Variants of a minibinder against the CcmO BMC domain

The target is the BMC domain of carboxysome assembly protein CcmO from Synechococcus sp.

Target sequence: ALGVICTRSFPAVVGTADMMLKSADVTLIGYEKTGSGFCTAIIRGGYADIKLALEAGVATARQFEQYVSSTILPRPQGNLEAVLP

Starting binder sequence: GEFLPPQIVIVDLPKDASKEERKEARKAVLAMAYRVAKVLSKENGLPFKPLSDFDGPEGLLLEINGKTFIAVIVGEKYIDDKKMYWFVVKRINN

Predicted structure:
């Protein structure tokens, strides 16, 4: 499973990711600034671990007043049929 | 066809949010859609690039494997004082 959390600043997303890594057995895939200045962190792990990590991350980001959004992809896969000619 | 079927995004948006705050929330959902589509495209070895800015509230145009898609919000609802949005990434020109 993948988890994605978005914050308004890069320091906040790093601090949020640190808490997520401490809270569950998940792996950080990376950070990225997206358009409009939003910052994201992506974690990978089992679905239950991703849920626990994101709950901790959301709480942490809200404490910083920096939380924007989050999502879980239980089986992260693009529909490859949609990209066929 | 849909590169991504409906995906849920949870946003921190109070029920008494202003029109401007709602616009920013929708931009944040489209930014999430961009990031998710980019990650999944890379994992499948598919060329990926944005074709429009995030500043448009109605959708984000994307090119995935040379085909044109739109990331668009298809639903929103408050559940337990959390704002949920649904987005899809669907092919256009078919």
């Amino acid at each position: 499973a993948l988890g994605v959390i978005c914050t308004r600043s890069f320091p906040a997303v790093v601090g949020t990711a640190d808490m997520m890594l401490k809270s569950a057995d998940v792996t950080l895939i990376g950070y990225e600034k997206t358009g409009s200045g939003f910052c994201t962190a992506i974690i990978r792990g089992g679905y239950a671990d991703i849920k626990l990590a994101l709950e901790a991350g959301v709480a942490t980001a809200r404490q910083f007043e920096q939380y924007v959004s989050s999502t879980i992809l239980p089986r992260p896969q693009g529909n490859l049929e949609a990209v066929l000619p | 066809g849909e590169f991504l079927p409906p995906q849920i995004v949870i946003v921190d948006l109070p029920k008494d949010a202003s029109k401007e705050e709602r616009k920013e929330a929708r931009k944040a959902v489209l930014a999430m859609a961009y990031r998710v589509a980019k990650v999944l495209s890379k994992e499948n070895g598919l060329p990926f690039k944005p074709l429009s800015d995030f500043d448009g509230p109605e959708g984000l145009l994307l090119e995935i494997n040379g085909k044109t898609f739109i990331a668009v919000i298809v639903g929103e609802k408050y559940i337990d004082d959390k704002k949920m949005y649904w987005f899809v990434v669907k092919r256009i020109n078919n």

All structures and outcomes here come from computational prediction, and none has been measured in an experiment.

The starting binder, the first parent, is altered by G to Y at position 1 and K to Y at position 67. Its predicted grip is essentially unchanged, and the parent stays. Y1 rests against target A82, while binder Y67 exchanges target P85 for V83 and L84, with no net benefit.

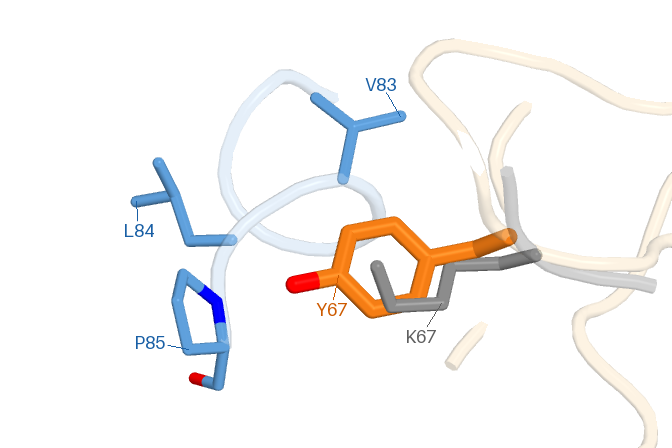
K to Y at position 67 beside target V83, L84 and P85, with the old side chain gray, the new one orange and target residues blue. The close-ups each come from a single predicted structure, whose polar contacts are dashed; only those that persist from model to model count as bonds in the text.

With I to E at position 10 and V to L at position 36 in place, the binder is predicted to bind far better, and it becomes the parent. In the first strand, E10 keeps the backbone pairing with target S70 and adds a salt bridge to R62 and a side-chain hydrogen bond to Y67. In the helix, the longer L36 reaches target V4 instead of L73. Either mutation could account for the gain.

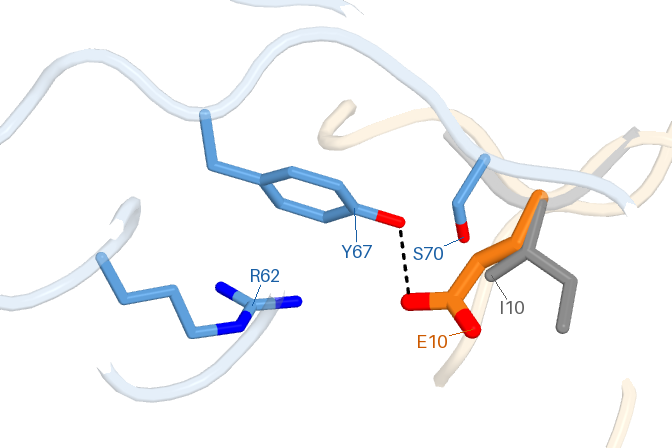
I to E at position 10, with target R62, Y67 and S70.

The variant with F to L at position 3 is set against the parent, and its predicted binding is inferior. This loop residue keeps its backbone hydrogen bond to target N79 but no longer covers G78 and V83, which suggests that the broad ring supplies useful packing.

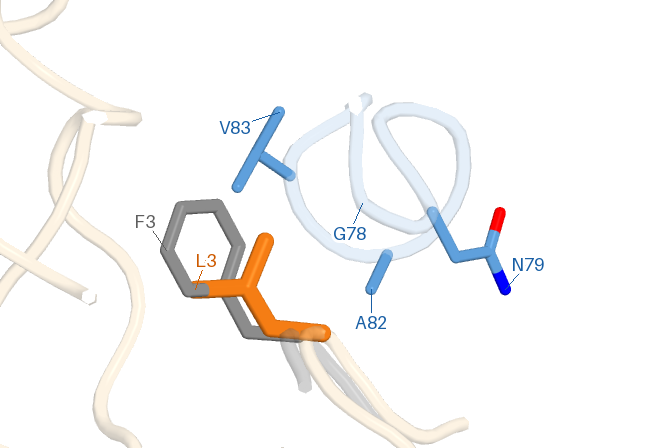
F to L at position 3, with target G78, N79, A82 and V83.

Once Y to S at position 34 and K to Y at position 67 are introduced, the modelled interaction is severely undermined. Helix residue Y34 hydrogen-bonds to target E32 and lies against T34, whereas the short serine makes no lasting contact. Binder Y67 meets target V83 and L84 as in the neutral first variant, so position 34 is the likelier cause.

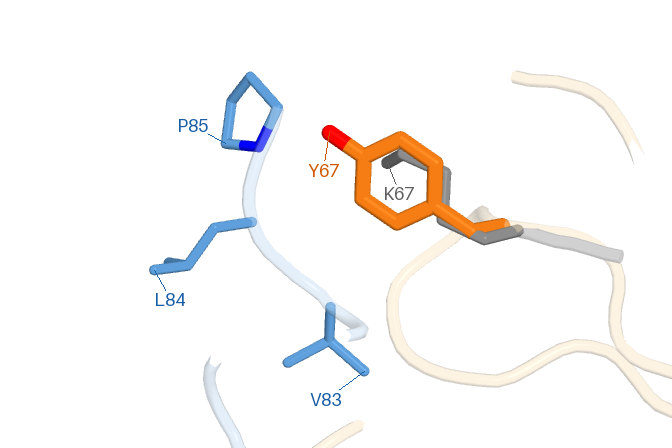
K to Y at position 67, with target V83, L84 and P85.

The binder is altered by L to V at position 40 and N to L at position 65, and its predicted grip loosens. The shorter V40 retains target P76 and Q77 but loses L73. Loop residue L65 still touches target V83 but cannot hydrogen-bond to its backbone as asparagine does. Both losses may matter.

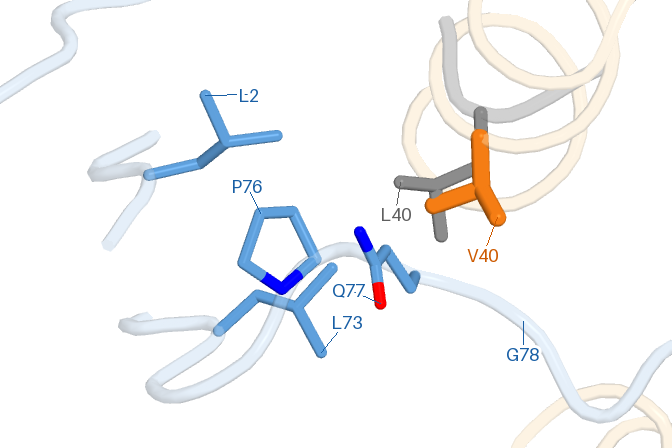
L to V at position 40, with target L2, L73, P76, Q77 and G78.

With M to H at position 32 and R to I at position 35, the binder is expected to bind better, and both helix mutations are carried forward. H32 preserves methionine's packing against target V4, S69 and S70 while adding hydrogen bonds to S69 and T71. I35 gives up a salt bridge to target E32 but contacts E32, T34, T40 and I42. Polar bonding and compact packing may each suit this mixed sheet surface, though their effects are not separated.

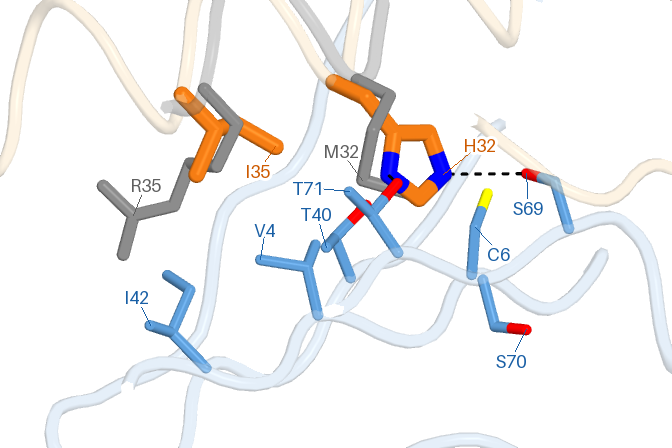
M to H at position 32 and R to I at position 35, with target V4, T40, I42, S69, S70 and T71.

Set against this new parent, the variant with E to Y at position 2 is indistinguishable in predicted binding. Both residues hydrogen-bond to target N79 through their own backbone, so the side chain probably matters little.

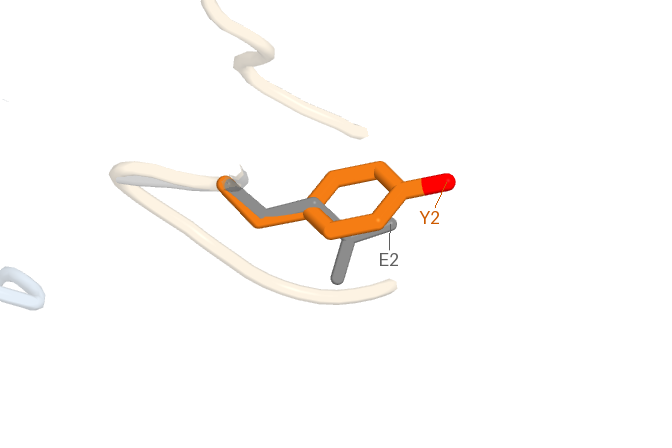
E to Y at position 2, with no target residue near enough to draw.

Once E to Y at position 2 is combined with H to N at position 32, the computed interaction is preserved, and the parent is retained. N32 loses histidine's packing but keeps the hydrogen bonds to target S69 and T71, hinting that these count for more than bulk.

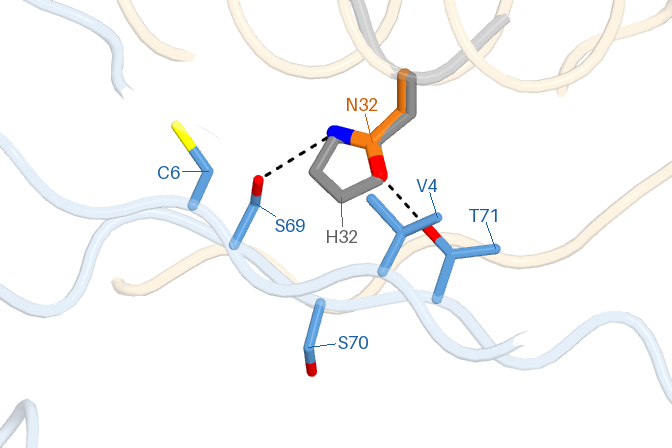
H to N at position 32, with target V4, C6, S69, S70 and T71.

Mutating K to L at position 67 and F to W at position 69 loosens the predicted grip. In the fourth strand, L67 largely withdraws from target V83 and P85, while the larger W69 meets the same A82 and V83 as phenylalanine. Binder E2 and F3 also lose their hydrogen bonds to target N79, perhaps because the amino-terminal loop is displaced.

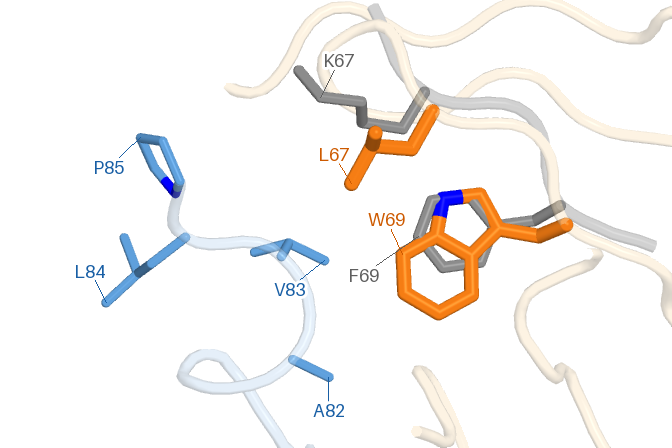
K to L at position 67 and F to W at position 69, with target A82, V83, L84 and P85.

With V to K at position 72 in place, the binder is predicted to bind about as well as the parent. Neither side chain at this strand position touches the target consistently.

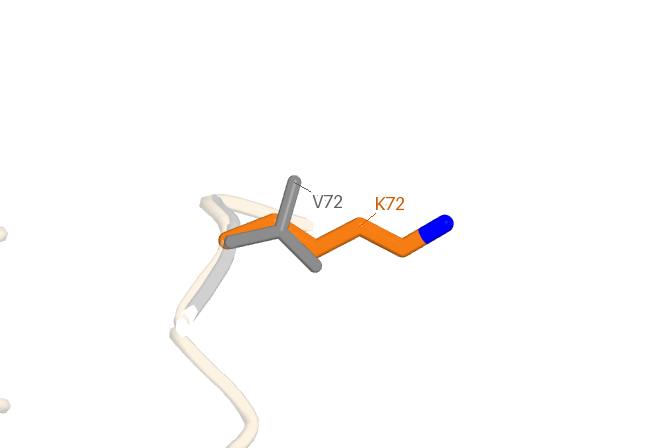
V to K at position 72, with no target residue near enough to draw.

The variant with L to F at position 46 is compared with the parent, and its computed binding is equivalent. The ring extends this loop's contact from target V83 to L80 as well, but binder N65 and K67 lose packing against V83, which may offset the addition.

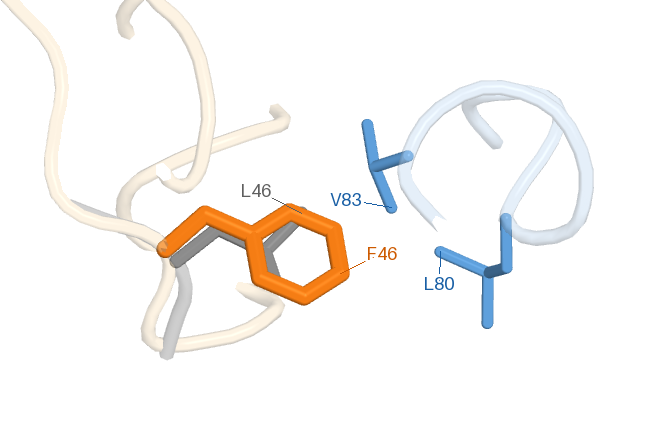
L to F at position 46, with target L80 and V83.

After F to L at position 3 and D to N at position 12, the modelled interaction remains level with the parent's. L3 again loses target G78 and V83. Loop residue N12 replaces a salt bridge to target R62 with a hydrogen bond and gains another to the Y67 backbone. Since L3 alone is unfavorable in an earlier parent, N12 may be compensating.

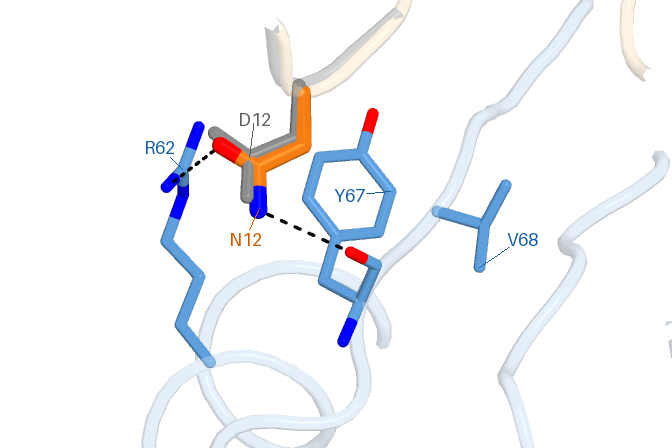
D to N at position 12, with target R62, Y67 and V68.

The binder is altered by Y to H at position 34 and R to T at position 91, and its predicted hold weakens. H34 loses tyrosine's contact with target T34. In the fifth strand, T91 appears too short to reproduce arginine's hydrogen bonds to the target backbone at A82 and L84. Either loss could be responsible.

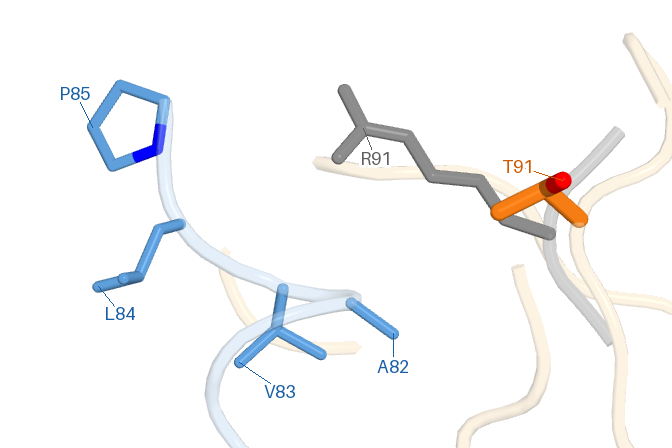
R to T at position 91, with target A82, V83, L84 and P85.

With F to T at position 3 and D to E at position 12, the binder is expected to bind worse. E12 reproduces aspartate's contacts with target R62, Y67 and V68, whereas T3 lets go of G78, N79 and V83. This points to position 3, although neighboring binder L4 picks up some packing.

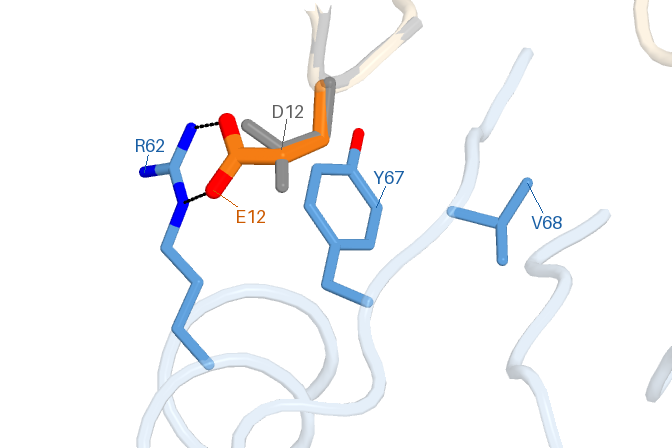
D to E at position 12, with target R62, Y67 and V68.

The variant carrying only K to Y at position 67 matches the parent in predicted binding. Tyrosine keeps target V83 and trades P85 for L84, apparently an even exchange. This supports attributing the earlier large loss to serine at position 34.

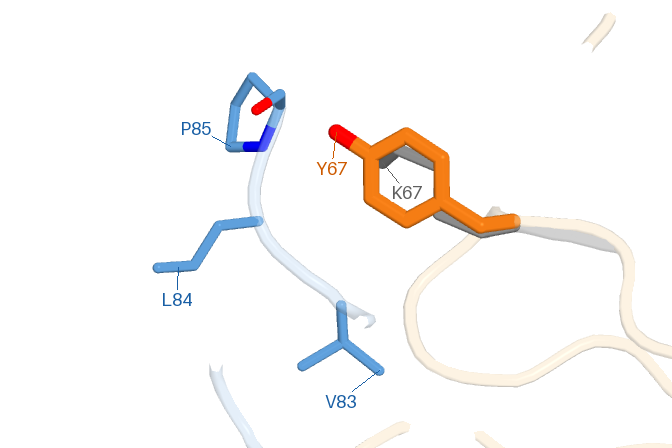
K to Y at position 67, with target V83, L84 and P85.

Once E to Q at position 24 is made, the computed interaction stays much the same. Helix residue E24 only grazes target F38, and the hydrogen bond that Q24 forms with target S36 brings no evident advantage.

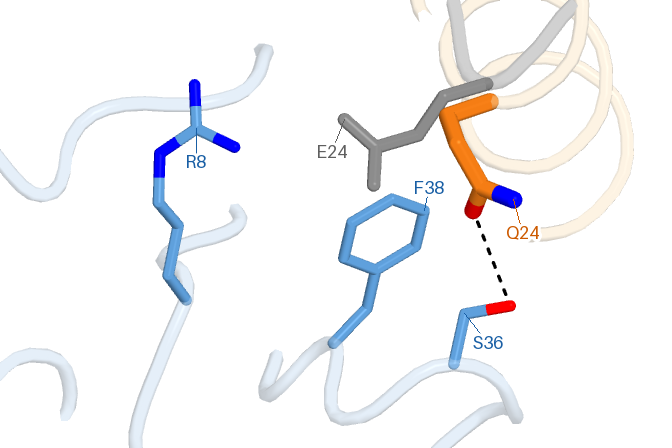
E to Q at position 24, with target R8, S36 and F38.

The binder is altered by D to N at position 12 alone. Its predicted grip tightens slightly, and this variant becomes the parent. The amide keeps the backbone pairing with target V68, adds packing there, and hydrogen-bonds to R62 and the Y67 backbone. Unlike aspartate, its side chain can donate a hydrogen bond, which may just outweigh the lost salt bridge.

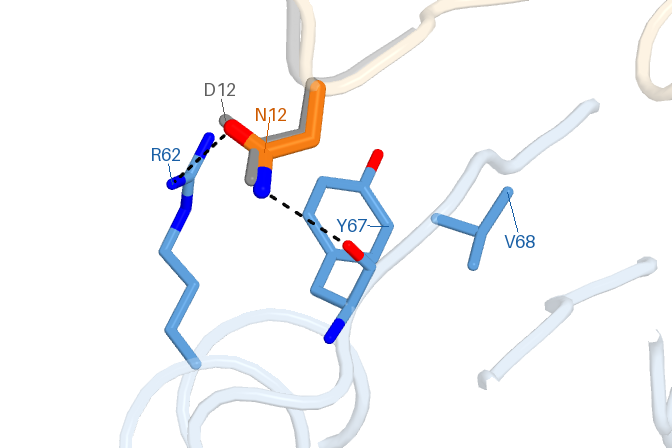
D to N at position 12, with target R62, Y67 and V68.

With I to P at position 8 and I to V at position 35 in place, the binder is predicted to bind about the same, and neither mutation is kept. Position 8 only brushes target T71 in either form. V35 holds target E32 and I42 but loses T34 and T40, suggesting that those two contacts are dispensable.

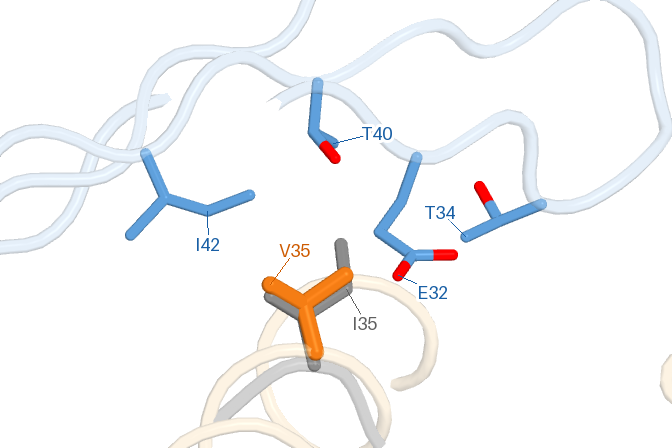
I to V at position 35, with target E32, T34, T40 and I42.

The best design overall carries E10, N12, H32, I35 and L36, and is predicted to bind far better than the starting binder, with a confidently modelled interface.

Final binder sequence: GEFLPPQIVEVNLPKDASKEERKEARKAVLAHAYILAKVLSKENGLPFKPLSDFDGPEGLLLEINGKTFIAVIVGEKYIDDKKMYWFVVKRINN

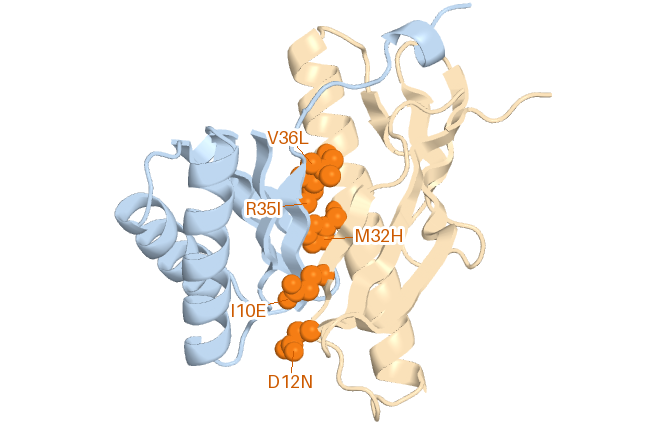
The final complex, with the target pale blue, the binder pale orange and side chains that differ from the start as orange spheres.

The predictions favor a binder that pairs its backbone with target V68 and S70 and presents polar groups toward R62 and Y67, with glutamate at position 10 and, by a small margin, asparagine at 12. Along the helix, they favor histidine or asparagine at 32 for hydrogen bonds to target S69 and T71, tyrosine at 34, a branched hydrophobic residue at 35, and leucines at 36 and 40. Around target N79 to L84, they favor phenylalanine at binder position 3, together with N65 and R91 to bond to the target backbone. Apart from positions 3 and 12, these preferences rest on paired mutations.

The changes to avoid are smaller side chains at positions 3 and 34, and the binder pairs V40 with L65, L67 with W69, and H34 with T91. Adding an aromatic ring at position 1, 2, 46 or 67 offers no predicted gain.